User: An arginine sits amid acidic residues in a loop of my target, a DUF1653 domain-containing protein from Eubacteriales. What suits an antibody Fv at this site?

Target: MREVVVNRLYRHFKGNFYYVKDVAQHTETGEMMVVYQAMYGGYGTFVRPVDMFLEEVDPEREDNVTGQKYRFELYEK

Starting Fv: VH: QVQLVQSGAEVKKPGASVKVSCKAFGYTFTDYHIHWVRQAPGQGLEWVGWINPKKDITRYAQKFQGRVTMTRDTSISTAYMELSRLRSDDTAVYYCARLPDNIANVALAYWGQGTMVTVSS VL: DIQMTQSPSSVSASVGDRVTIACQASQSVDDSLNWYQQRPGKAPQLLIYKADNLQSGVPSRFSGSGSGTDFTLTINSLQPEDFATYYCQQLEKEPRTFGGGTKLEIK

Computed backbone of the complex, before any changes:
């Protein structure tokens, strides 16, 4: 099982990059949320449940331009 | 310049099968998936699935698993959708569609004219 | 499956009016949301992709907004050719589900 690595870049399967700032708990639901920032456009900050951030994606779907197995892949370069 | 041209209307009885064709013009057929979408009379749009013509890989909405088969003949740039064990609620216009040239935009930009399939006893 | 709920199911409006159409997803689809226009007897036509990007050739009176679960299509200053049915579609997960449609009728 993968874990979220904070303060690192991740590549979305559509090719865009996101910076993971933190993992935080949603006070009303108790869910653990990934806090991440788009590295393009307006550089917006978003949240998503950890399990959704770590999901697999169909490598054969037409818009999976990187061919990666995960919706967000830790960028190691 | 991109054009998708579909086969003509079909009338079928319950229990039969239908095979709709979609011929592609104006681009390299194997470079893009062909999506299939249907619309029952007076109803909304329903995604059926896609075929990757290069790899001959398909994905179907769960609702159609076991009844739909998507194929293609790359020599004539044609995709096919076959639906078996037809029911009256399969009566619909069936469309083929393709993403724009920049597939990162993830939209159905090019549509065939539609094929009416009527299932009646 | 991600459920897409459009509202209203129909709207009557006059030429020159401003109309907004809502689309709500049952879970986040990020910006993976498209809008289509369908005139009677015609195939759908793409209007907006990735929530707020106008397709080439689409008039600037159309705009899209939203992200996550809540999206809107806005038509400023309706024209006669805008009376049609509008569909949203999410592309985040398969099956790539459509909303139920909103029929825009002339008043």
């Amino acid at each position: 099982m993968r874990e979220v690595v904070v303060n690192r870049l991740y590549r979305h399967f559509k090719g865009n990059f996101y910076y993971v700032k933190d993992v935080a708990q949603h006070t009303e639901t108790g869910e653990m949320m990934v806090v991440y920032q788009a590295m393009y456009g307006g550089y917006g900050t978003f949240v998503r449940p950890v399990d959704m951030f770590l999901e697999e994606v169909d490598p054969e779907r037409e818009d999976n331009v990187t061919g990666q197995k995960y919706r967000f892949e830790l960028y190691e370069k | 310049q991109v054009q998708l041209v579909q086969s003509g209307a079909e009338v079928k009885k319950p229990g039969a099968s239908v095979k709709v064709s979609c011929k592609a013009f104006g681009y390299t057929f194997t470079d893009y998936h062909i999506h299939w979408v249907r619309q029952a009379p007076g109803q909304g749009l329903e995604w059926v699935g896609w075929i990757n013509p290069k790899k001959d890989i398909t994905r179907y909405a769960q609702k159609f698993q076991g009844r739909v088969t998507m194929t293609r003949d790359t020599s004539i740039s044609t995709a096919y959708m076959e639906l078996s064990r037809l029911r009256s609620d399969d009566t619909a216009v069936y469309y083929c569609a393709r993403l724009p040239d920049n597939i990162a935009n993830v939209a159905l930009a090019y549509w065939g004219q539609g094929t009416m399939v009527t299932v009646s006893s | 499956d991600i459920q897409m709920t459009q509202s209203p199911s129909s709207v009557s409006a006059s030429v020159g009016d401003r109309v907004t159409i809502a689309c709500q997803a049952s879970q986040s689809v990020d910006d993976s949301l498209n809008w289509y226009q369908q005139r009677p007897g015609k195939a759908p036509q793409l209007l907006i992709y990735k929530a707020d990007n106008l397709q080439s050739g689409v008039p600037s009176r159309f705009s899209g907004s939203g992200s996550g679960t809540d999206f809107t299509l806005t038509i400023n200053s309706l024209q006669p050719e805008d009376f049609a049915t509008y569909y949203c579609q999410q592309l985040e997960k398969e099956p790539r589900t459509f909303g139920g449609g909103t029929k825009l009728e002339i008043k």

Reply: The structures and outcomes that follow are predictions from models, with no experimental testing behind them. Numbering is sequential along each chain. Binder residues carry VH or VL, and all others belong to the target.

User: What does VL E92P do in CDR-L3?

Reply: VL Glu92 forms salt bridges with Arg48 and Arg71, and backbone hydrogen bonds with Arg61 and Arg71. Proline is predicted to be damaging. Its pose is uncertain, but losing both the charge and the backbone NH probably disrupts this network.

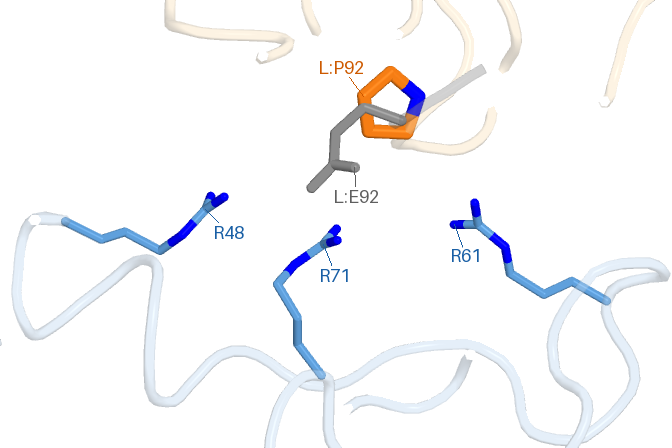
VL E92P is shown with Arg48, Arg61 and Arg71, the old side chain gray, the new orange and target residues blue. These views use one predicted model apiece and draw its polar contacts as dashes; only those that persist from model to model count as bonds in the text.

User: And VL K93R next door?

Reply: VL Lys93 pairs with Glu55. The variant ranks level with the start. Arginine keeps that salt bridge but lies near the positive Arg71, which may cancel any benefit.

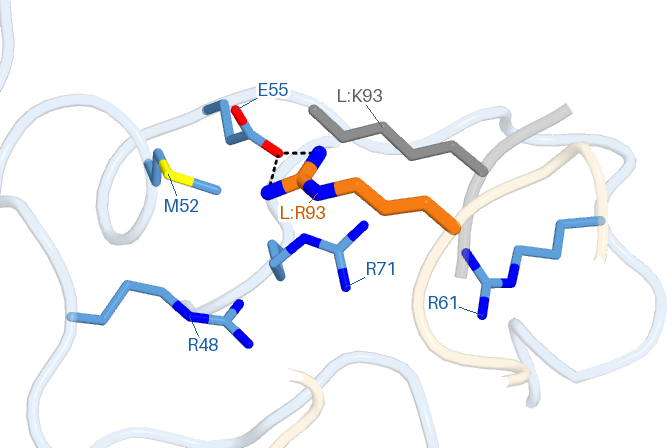
VL K93R appears with Glu55 and Arg71.

User: What about VL K93Y?

Reply: This replaces the same lysine that bridges to Glu55. The variant is predicted to bind more tightly and becomes the running best. Tyrosine hydrogen-bonds to Arg48 and rests against Arg71 and the helical Met52, while VL Glu92 gains interactions with His12 and Lys14. This broader fit seems to outweigh the lost charge pair.

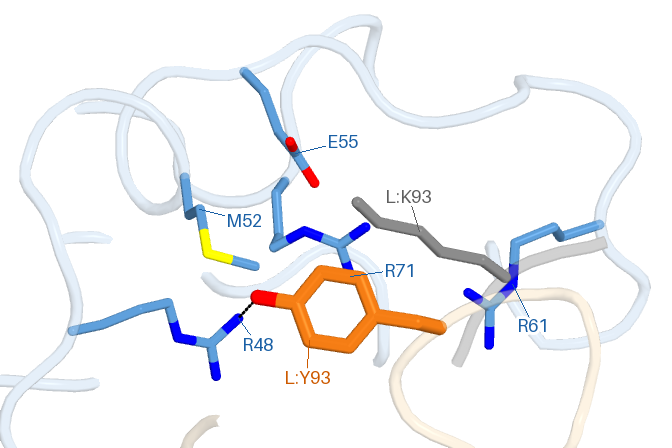
VL K93Y is drawn among Arg48, Met52, Glu55 and Arg71.

User: How does VH R59W fare in CDR-H2?

Reply: VH Arg59 forms a salt bridge with Asp58 and leans on Glu60. Tryptophan ranks worse than the running best. It only grazes Asp58, suggesting that bulk cannot replace the positive charge.

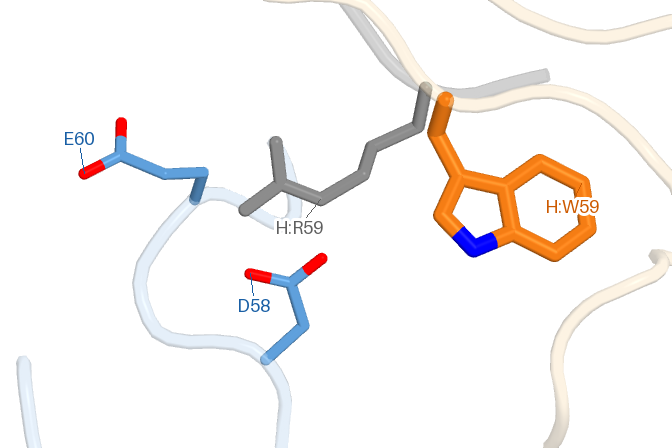
VH R59W is shown beside Asp58 and Glu60.

User: And VH I103L in CDR-H3?

Reply: VH Ile103 lies against Glu62. The substitution is predicted to be tolerated, probably because the similarly sized leucine keeps that contact. Like other neutral changes, it is not carried forward.

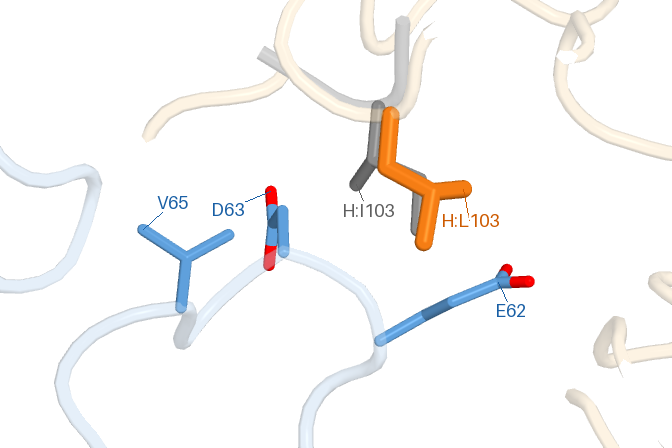
VH I103L appears with Glu62, Asp63 and Val65.

User: What happens with VH R59I?

Reply: The arginine contacting Asp58 and Glu60 is replaced, and the variant is expected to be a weaker binder. Isoleucine hardly reaches Asp58, and VL Arg96 loses a salt bridge to Asp63. Both replacements point to the value of a long, positive side chain here.

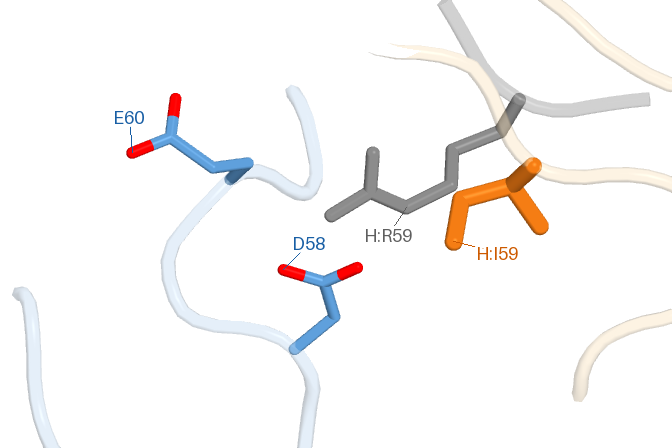
VH R59I is drawn with Asp58 and Glu60.

User: And VH I57L?

Reply: VH Ile57, in CDR-H2, rests on Glu60. The ranking is essentially unchanged. Leucine makes the same contact, so the exact branching seems unimportant.

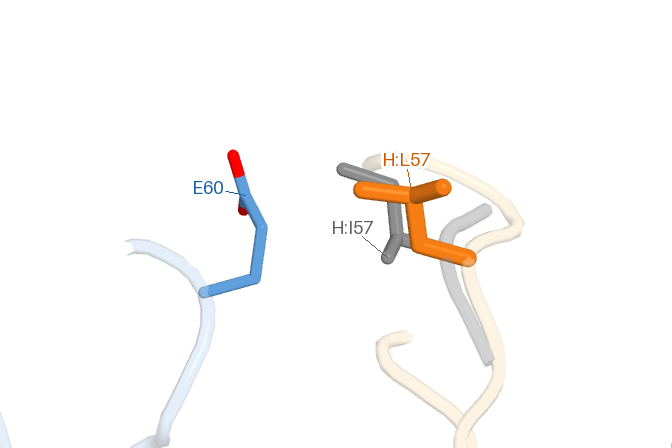
VH I57L is shown beside Glu60.

User: What does VL D30M do in CDR-L1?

Reply: VL Asp30 faces the target's strands, hydrogen-bonding to Tyr36, touching Phe46 and pairing with Arg48. Methionine is predicted to be tolerated. It nestles among His12, Tyr18, Tyr36, Phe46 and Phe72, apparently trading polar bonds for aromatic packing of similar worth.

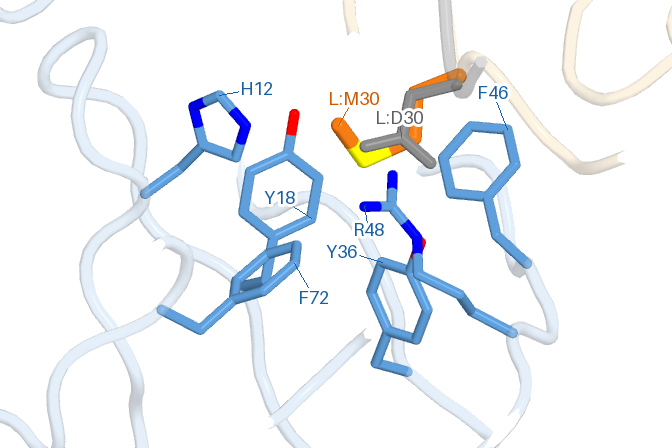
VL D30M appears among His12, Tyr18, Tyr36, Phe46, Arg48 and Phe72.

User: How about VH K55L in CDR-H2?

Reply: VH Lys55 forms a salt bridge with Glu60. Predicted binding stays about the same. Leucine merely brushes Glu60, so that bridge may contribute little.

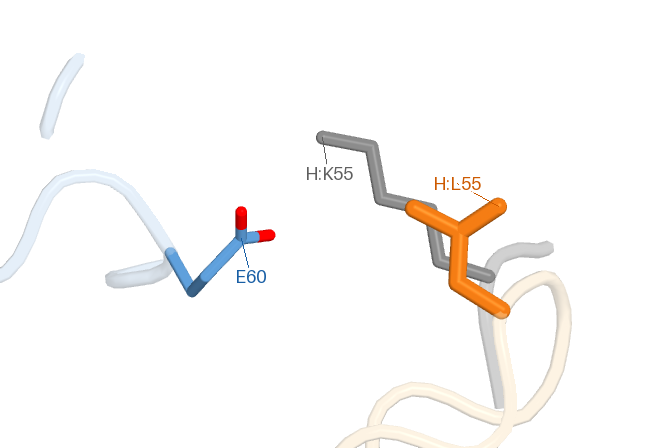
VH K55L is drawn with Glu60.

User: And VH N52L in the same loop?

Reply: VH Asn52 has only marginal contact with Glu60. The variant ranks alongside the running best. Leucine is just as peripheral, and gains and losses elsewhere around Glu60 and Glu62 may balance.

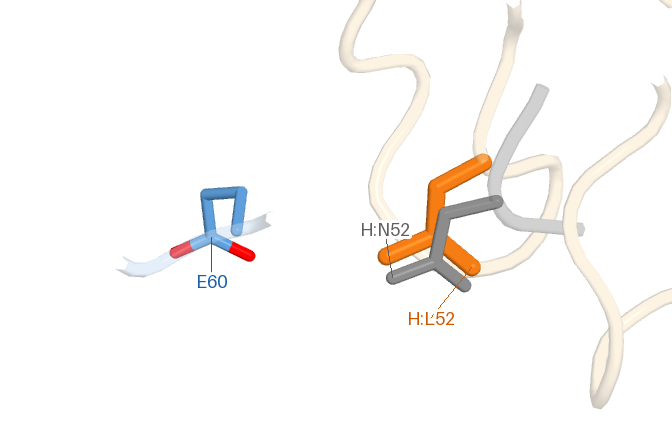
VH N52L is shown with Glu60.

User: What about VL E94I in CDR-L3?

Reply: VL Glu94 lies against Arg61, close to the similarly charged Asp58. The variant is predicted to bind more weakly. Isoleucine still touches Arg61 and removes the apparent repulsion, so the contacts do not readily explain this. Glutamate's attraction to Arg61 may matter more.

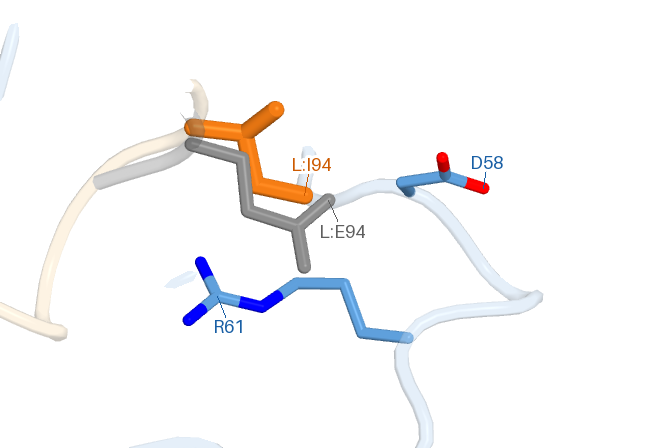
VL E94I appears with Asp58 and Arg61.

User: How does VH V106S fare in CDR-H3?

Reply: VH Val106 touches Lys14 and Asp63. Serine is predicted to be advantageous and joins VL Tyr93 in the running best. It hydrogen-bonds to Asp63, and VH Ala104 meets Val65, although VL Glu92 loses its bridge to Lys14. A small hydroxyl-bearing side chain probably suits the carboxylate better than valine's methyl groups do.

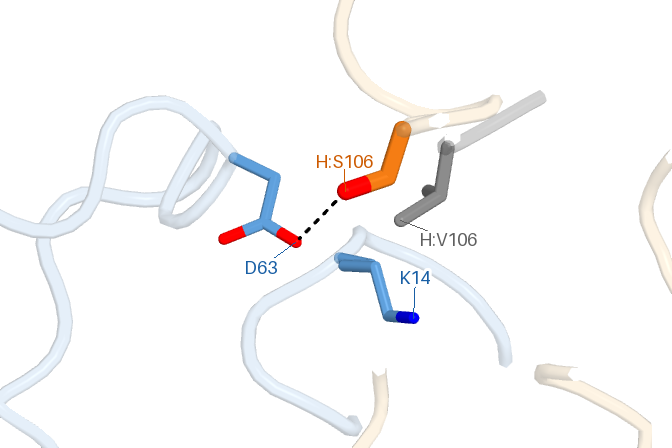
VH V106S is drawn with Lys14 and Asp63.

User: And VH I57D?

Reply: VH Ile57 offers Glu60 a nonpolar surface. Aspartate ranks worse. It puts a negative charge beside Glu60, which also loses contact with VH Arg59. Since leucine is tolerated here, repulsion is the likely cause.

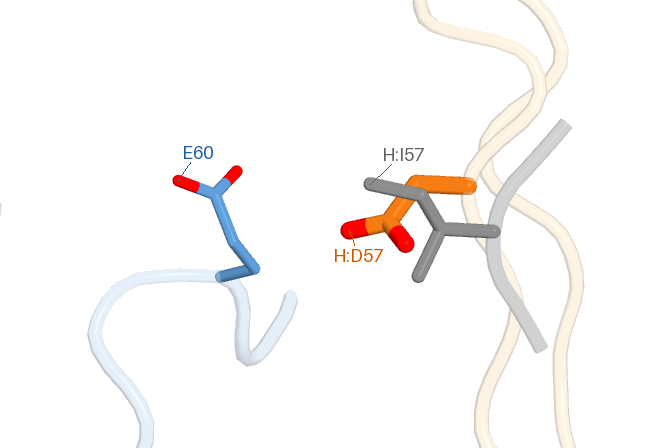
VH I57D is shown beside Glu60.

User: What does VH Y32H do in CDR-H1?

Reply: VH Tyr32 scarcely meets Glu62. Expected binding is much the same. Histidine gains a hydrogen bond to Glu62 while VH His35 loses its own, plausibly an even exchange.

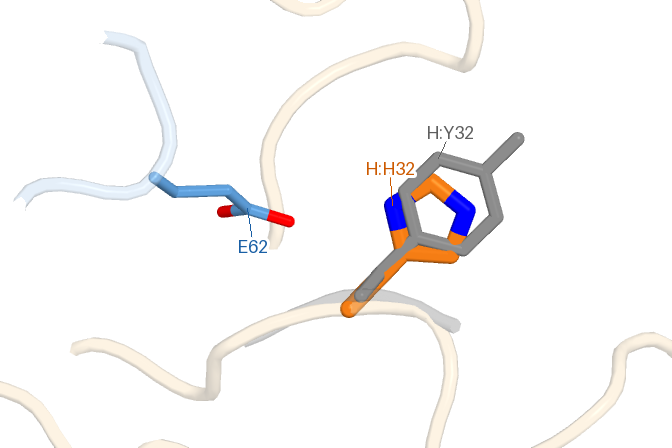
VH Y32H appears with Glu62.

User: And its neighbour, VH H33Y?

Reply: VH His33 sits against Glu62 and makes a backbone hydrogen bond to it. Tyrosine is predicted to be tolerated. It keeps those interactions, touches Arg61 and hydrogen-bonds to the Glu60 backbone. The contacts leave the lack of gain unexplained.

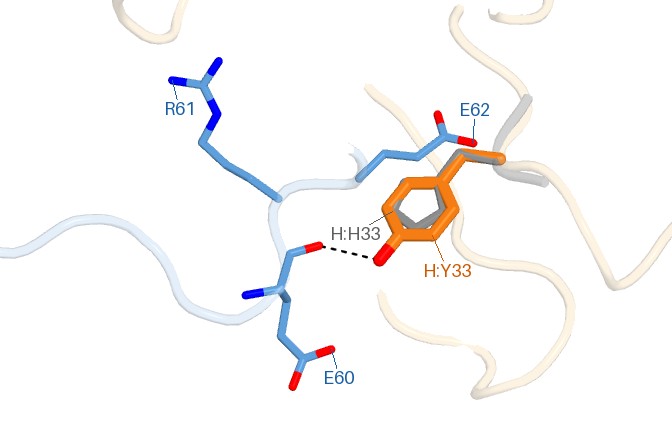
VH H33Y is drawn with Glu60, Arg61 and Glu62.

User: What happens with VL L91D in CDR-L3?

Reply: VL Leu91 makes a backbone hydrogen bond to Arg61. The variant is expected to be a stronger binder and becomes the running best. Aspartate keeps that bond and adds a salt bridge and a backbone hydrogen bond to Lys14. Engaging the lysine apparently outweighs the nearby negative charge of Asp63, which loses its pairing with VL Arg96.

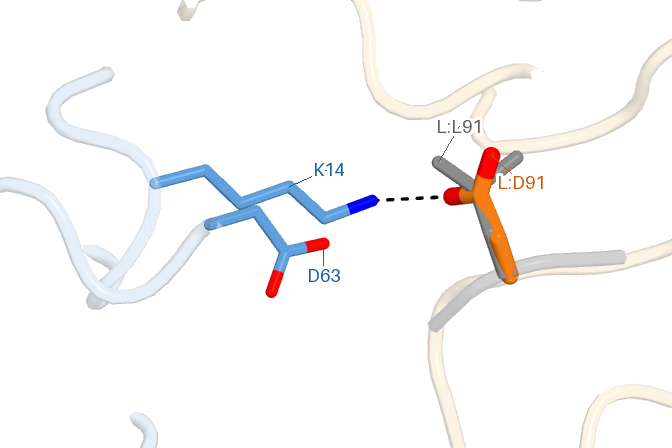
VL L91D is shown with Lys14 and Asp63.

User: Which design ranks best overall?

Reply: The one combining VL K93Y, VH V106S and VL L91D ranks far better than the start, and its interface is modelled with confidence.

Its sequence: VH: QVQLVQSGAEVKKPGASVKVSCKAFGYTFTDYHIHWVRQAPGQGLEWVGWINPKKDITRYAQKFQGRVTMTRDTSISTAYMELSRLRSDDTAVYYCARLPDNIANSALAYWGQGTMVTVSS VL: DIQMTQSPSSVSASVGDRVTIACQASQSVDDSLNWYQQRPGKAPQLLIYKADNLQSGVPSRFSGSGSGTDFTLTINSLQPEDFATYYCQQDEYEPRTFGGGTKLEIK

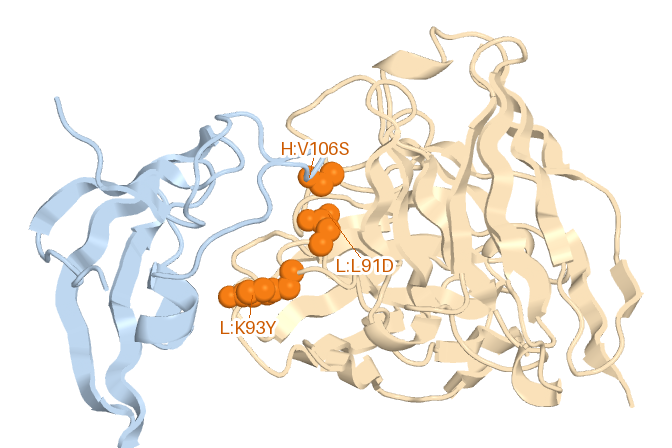
The whole complex shows the target pale blue and the binder pale orange, with side chains that differ from the start as orange spheres.

User: So what does this target want from a binder?

Reply: The predictions favor an acidic CDR-L3 against the target's basic residues: VL Asp91 for Lys14, VL Glu92 for Arg48 and Arg71, and VL Glu94 for Arg61. At VL position 93, they prefer a tyrosine reaching Arg48 and Met52 to a positive side chain. VL position 30 accepts either aspartate or methionine against the aromatic strands.

Along the acidic loop, they favor positive VH Arg59 at Asp58, an aliphatic side chain at VH position 57 against Glu60, and small, polar VH Ser106 at Asp63. Extra contacts alone do not ensure a better rank. The models argue against proline at VL position 92, isoleucine at VL position 94, hydrophobic replacements for VH Arg59, and a negative charge at VH position 57.